User: An arginine on a helical face of my target, a DUF3990 domain-containing protein from Intestinibacter, sits beside a patch of isoleucines and lysines. I have a 68-residue minibinder for that face.

Target: MGELYTGYHGTTISRGENILKNKYYFVSYKEDEWLGNGVYFFEKDINQAVDFCTKARRYDDYIILKSKIEAEICIDLDRLETMTILDKIAKKINKRYTDLTNGRYTKLTNCEILEDLYRIKPYDLVKKTFVIQKRDKIQNTNFIWVQVQMCVRNRDCIKTIEEVIRNERSYVLN

Starting binder: NEDDPNVPPGSVPGLRKKIRFLRKSKDQIVSEFEQEGNDPSVVAKLRAFFIGLIAALEAELAEEKAKQ

What happens on changing binder Phe49 to Tyr? It sits in helix 2, against target Ile89 and Ile120.

Expert: All structures and outcomes here are computed, and none is measured. This mutant is expected to be a stronger binder and becomes the current lead. Tyrosine touches the same isoleucines, while binder Ser25 slips off target Arg96, so the contacts do not explain the gain.

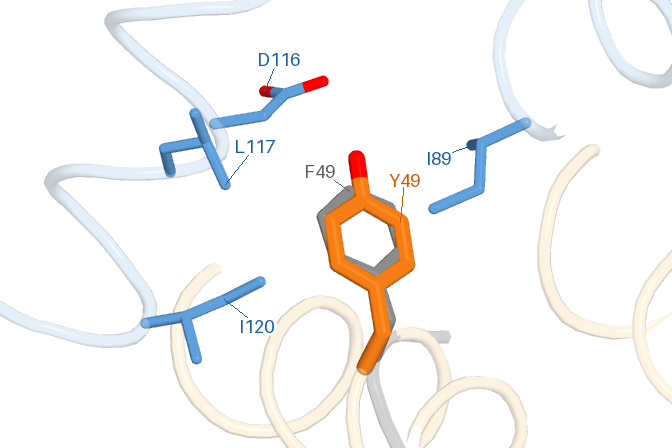
Phe49 to Tyr, with the old side chain gray, the new one orange, and target Ile89, Asp116, Leu117 and Ile120 blue. Only one of the repeated predictions is pictured each time, with dashes for its possible hydrogen bonds; a bond that most other predictions lack is treated as absent in the text.

User: And Tyr49 to Met, against those same isoleucines?

Expert: Predicted binding is about the same, so tyrosine stays. Methionine reaches both isoleucines, suggesting that a long hydrophobic chain can stand in for a ring.

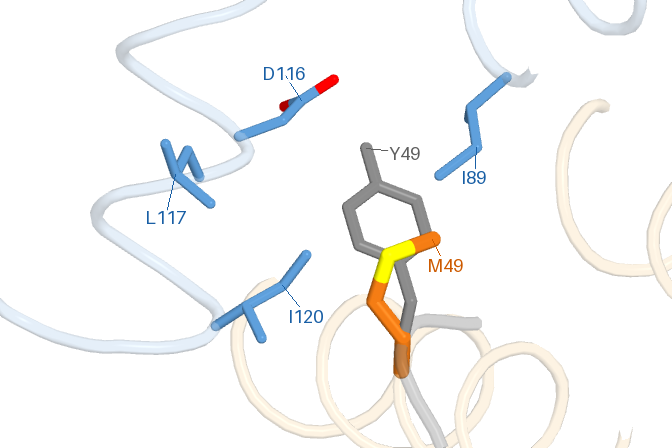
Tyr49 to Met, near target Ile89, Asp116, Leu117 and Ile120.

User: Binder Leu46, also in helix 2, rests on target Ile89. What about Leu46 to Ile?

Expert: A stronger binder is expected, and the change is carried forward. The partner is still Ile89. Branching nearer the backbone may fit it better, though the contacts show no difference.

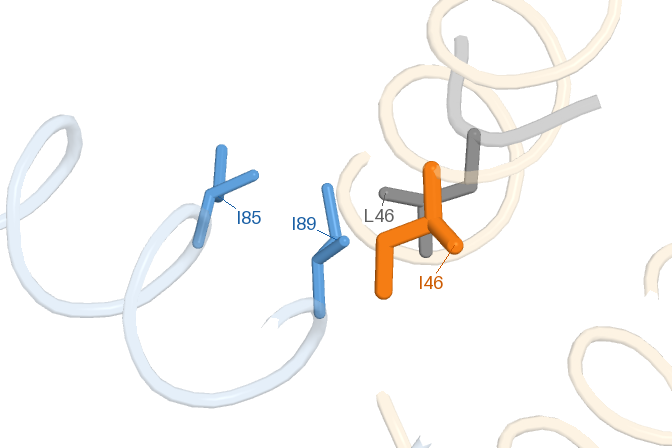
Leu46 to Ile, beside target Ile85 and Ile89.

User: In helix 1, binder Phe33 lies against target Lys88 and Lys92. What does Phe33 to Trp do?

Expert: That mutant is expected to be a far weaker binder. It cannot be placed reliably on the target, perhaps because the double ring is too bulky beside the lysines.

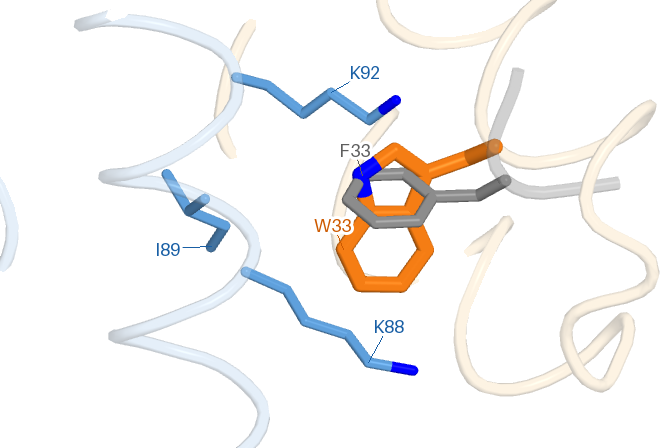
Phe33 to Trp, with target Lys88, Ile89 and Lys92.

User: And Phe33 to Leu, by the same lysines?

Expert: This one is expected to be a stronger binder and becomes the current lead. Leucine touches only Lys92, but binder Val42 and Ile46 now meet target Lys88, and binder Gln28 gains a hydrogen bond to target Arg96. A smaller side chain may let its neighbours settle closer.

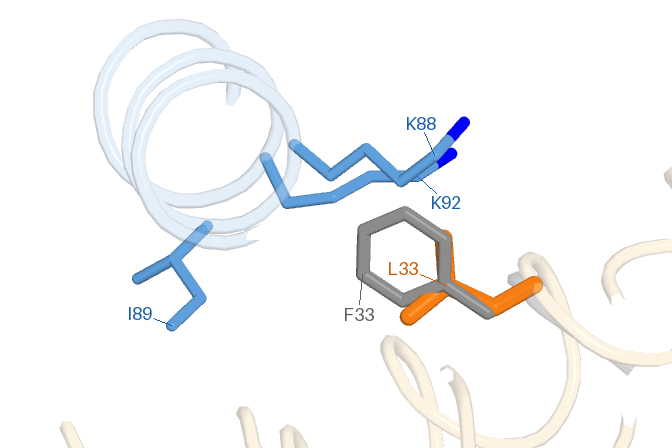
Phe33 to Leu, with target Lys88, Ile89 and Lys92.

User: Binder Lys45 in helix 2 forms a salt bridge with target Glu81 and leans on target Ile85. How does Lys45 to Met fare?

Expert: It is expected to be a weaker binder. Methionine keeps the Ile85 contact but has no charge to pair with Glu81, the likely cost. Binder Tyr49 also loses a contact it has with target Leu117 in the current lead.

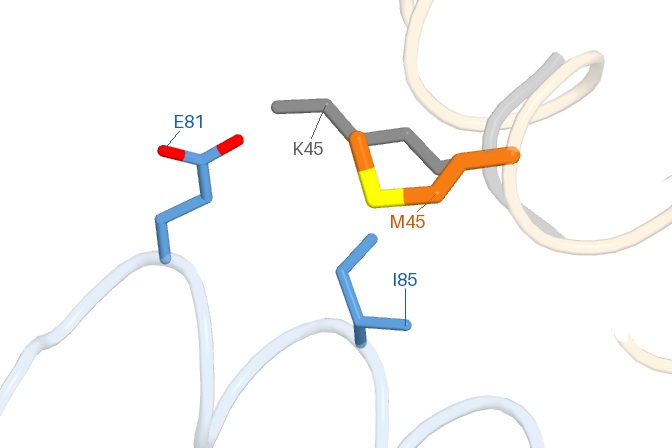
Lys45 to Met, beside target Glu81 and Ile85.

User: What about Leu53 to Met, where helix 2 meets target Asp116, Arg119 and Ile120?

Expert: A far weaker binder is expected. Methionine keeps those partners, although binder Tyr49 again loses target Leu117. That hardly explains so large a drop, but leucine's compact, branched shape may seat this region better than a flexible chain.

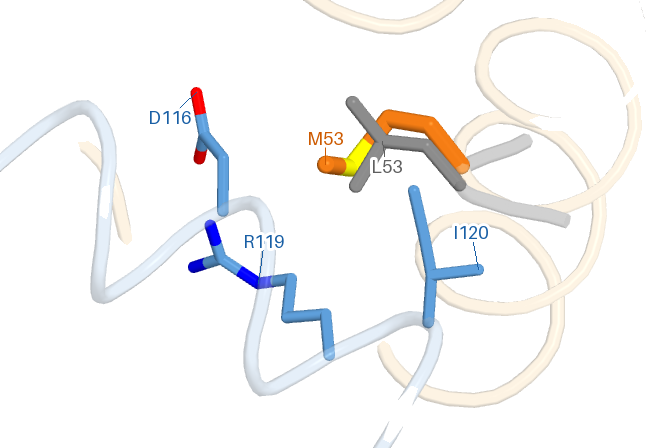
Leu53 to Met, among target Asp116, Arg119 and Ile120.

User: Binder Glu2 lies in a loop with no lasting target contact. What of Glu2 to Asp?

Expert: Expected binding is essentially unchanged, and the current lead stands. Aspartate keeps the charge and likewise finds no steady partner.

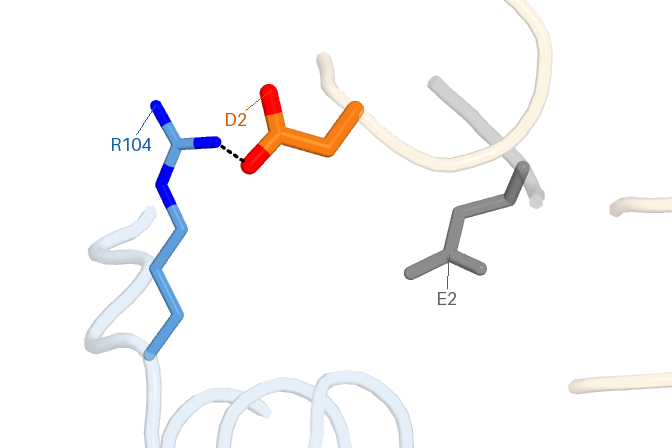
Glu2 to Asp, with target Arg104 and the old binder overlaid on the new pose.

User: Binder Ile29 in helix 1 nestles against target Lys92 and Arg96. What follows from Ile29 to Asp?

Expert: The mutant is expected to be a weaker binder. Aspartate still touches Lys92 and forms a salt bridge with Arg96, but that arginine loses its bridge to binder Glu32 and its packing with binder Gln28. The new charge pair seems to displace an existing one while giving up hydrophobic surface.

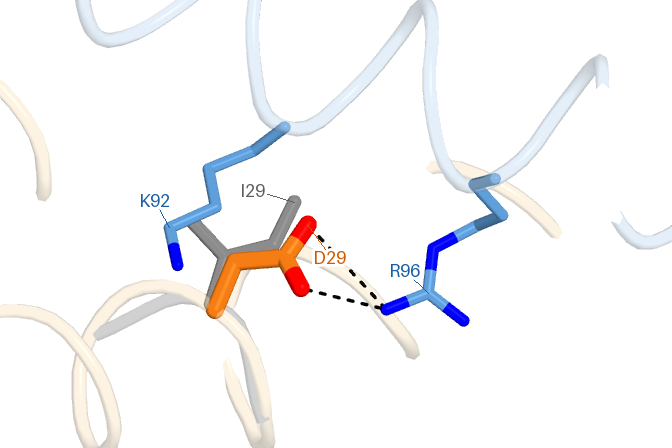
Ile29 to Asp, beside target Lys92 and Arg96.

User: And Ile29 to Ala, at the same spot?

Expert: Here a far weaker binder is expected. Alanine reaches only target Lys92, and target Arg96 loses the same Glu32 and Gln28 interactions while coming close to the like charge of binder Lys24. Isoleucine probably supports the arginine's long chain, a loss that aspartate partly offsets with charge and alanine cannot.

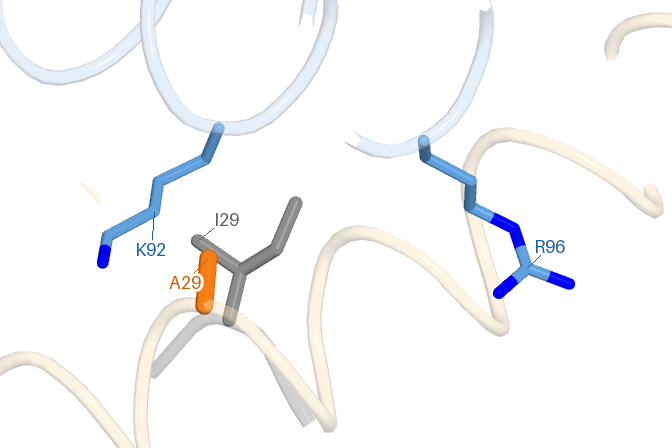
Ile29 to Ala, beside target Lys92 and Arg96.

User: Binder Lys18 in helix 1 pairs with target Asp116, near the positive target Arg119. What about Lys18 to Arg?

Expert: It is expected to bind about equally well, so lysine stays. Arginine keeps both the salt bridge and the nearby like charge, so either basic residue appears to serve.

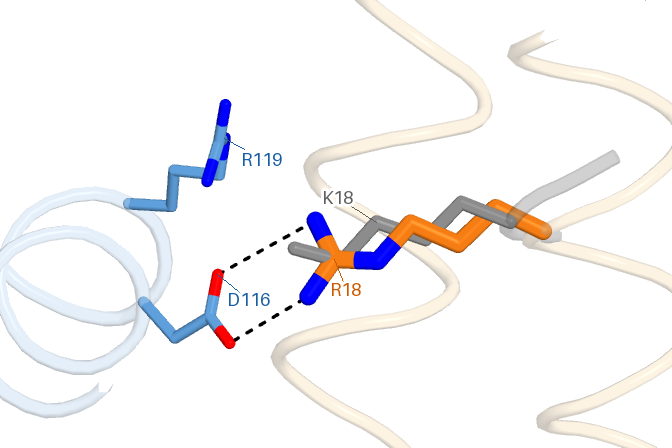
Lys18 to Arg, with target Asp116 and Arg119.

User: Binder Asp3, in a loop, just grazes target Thr101. What does Asp3 to Glu do?

Expert: Predicted binding holds level, and the change is not kept. Glutamate makes no persistent contact, suggesting that this position contributes little.

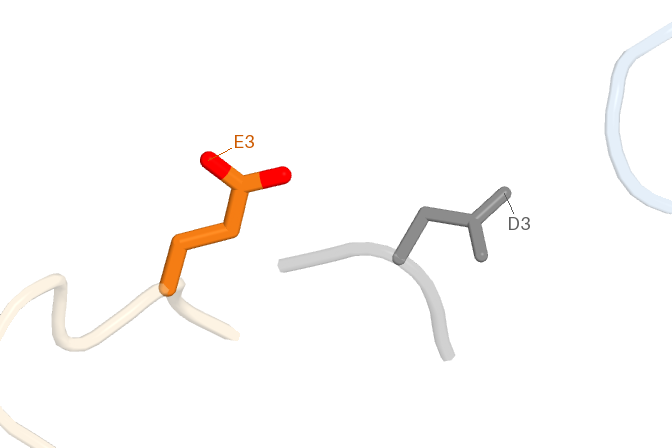
Asp3 to Glu, with the old binder overlaid on the new pose and no target residue near enough to draw.

User: Binder Ile46 now touches target Lys88 and Ile89. How about Ile46 to Asp?

Expert: This is expected to be a far weaker binder, and no dependable bound arrangement emerges. Burying a charge against Ile89 probably costs more than the nearby lysine can repay.

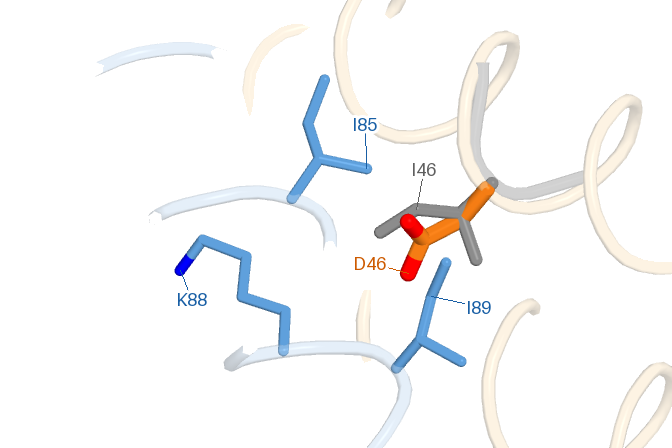
Ile46 to Asp, overlaid on the earlier design's pose, with target Ile85, Lys88 and Ile89.

User: Binder Gly52 in helix 2 only brushes target Ile120. What happens with Gly52 to Gln?

Expert: A comparable binder is expected, so glycine remains. Glutamine does rest against Ile120, but the extra contact apparently adds little.

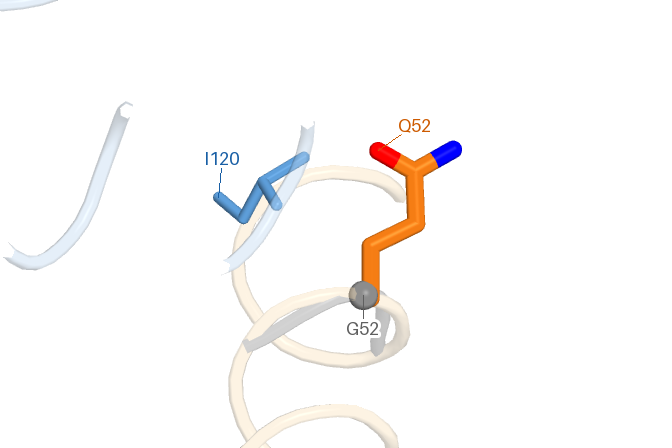
Gly52 to Gln, beside target Ile120.

User: Binder Gln28 in helix 1 lies against target Arg96 and hydrogen bonds to it. What about Gln28 to Pro?

Expert: Expected binding is much the same, and the current lead stands. Proline scarcely reaches Arg96, and binder Glu32 loses its bridge there. New hydrogen bonds to the arginine from binder Ser25 and the backbone of binder Lys24 may compensate.

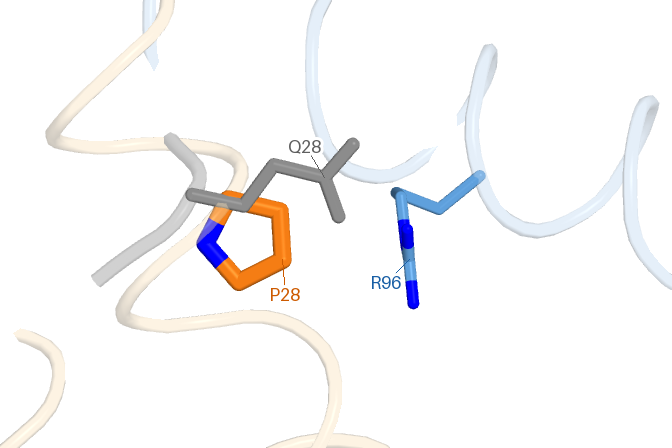
Gln28 to Pro, beside target Arg96.

User: Binder Tyr49 currently covers target Ile89, Leu117 and Ile120. What does Tyr49 to Ser do?

Expert: A far weaker binder is expected, with its position on the target left uncertain. Serine is probably too small and polar for a patch that phenylalanine, tyrosine and methionine can all reach.

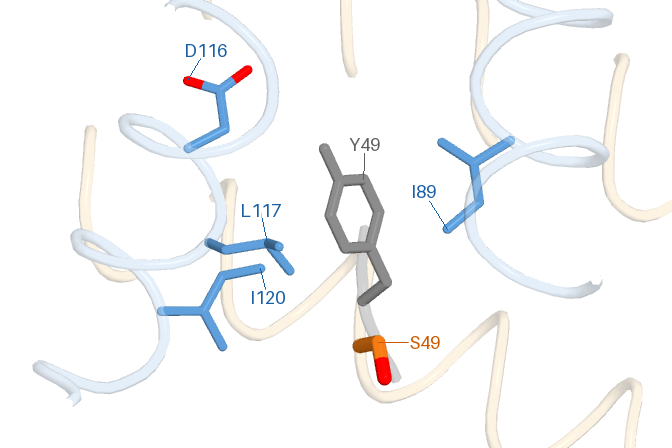
Tyr49 to Ser, overlaid on the earlier design's pose, with target Ile89, Asp116, Leu117 and Ile120.

User: Binder Phe50 in helix 2 sits against target Ile93. And Phe50 to Val?

Expert: That mutant is expected to be a weaker binder. Valine makes no stable target contact, presumably being too short. Binder Gln28 also loses its hydrogen bond to target Arg96, and binder Glu32 trades its bridge with that arginine for one with target Lys95.

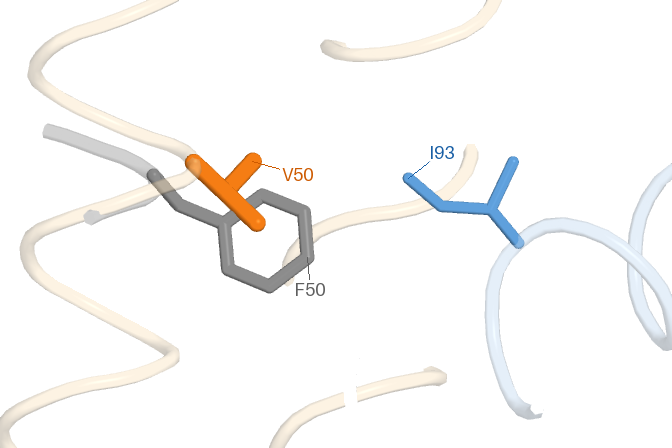
Phe50 to Val, with target Ile93.

User: Which design comes out best overall?

Expert: The one combining Phe49 to Tyr, Leu46 to Ile and Phe33 to Leu, which is expected to be a far stronger binder than the start and has a confidently predicted interface.

Its sequence: NEDDPNVPPGSVPGLRKKIRFLRKSKDQIVSELEQEGNDPSVVAKIRAYFIGLIAALEAELAEEKAKQ

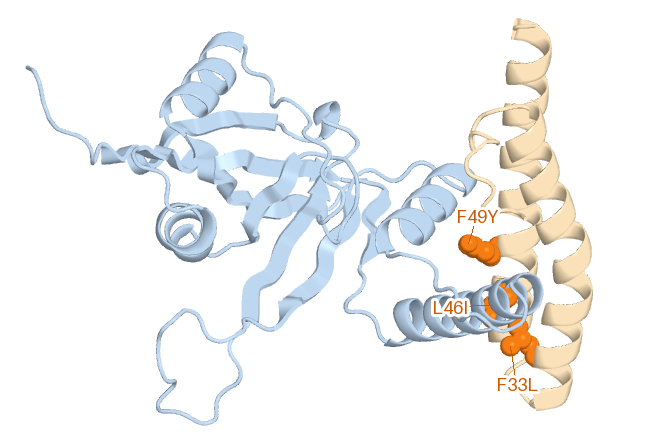
The whole final complex, with the target pale blue, the binder pale orange, and the changed binder side chains Leu33, Ile46 and Tyr49 as orange spheres.

User: So what does this target want from a binder?

Expert: The predictions favor hydrophobic side chains along helix 2, matched in shape to the target's isoleucines. Binder Ile46 covers target Ile89, a large residue such as Tyr or Met at binder position 49 spans target Ile89 and Ile120, binder Phe50 reaches target Ile93, and binder Leu53 fits beside target Ile120.

On helix 1, they favor binder Ile29 against target Lys92 and Arg96, and leucine over an aromatic ring at position 33. Positive charges at binder positions 45 and 18 pair with target Glu81 and Asp116. Binder Phe21 also lies across target Ile93, Arg96, Tyr97 and Leu100, though no mutant tests it. Binder positions 2, 3, 28 and 52 tolerate the changes tried.

The predictions disfavor aspartate at binder position 29 or 46, small side chains at 29, 49 or 50, tryptophan at 33, methionine at 53, and loss of the charge at 45.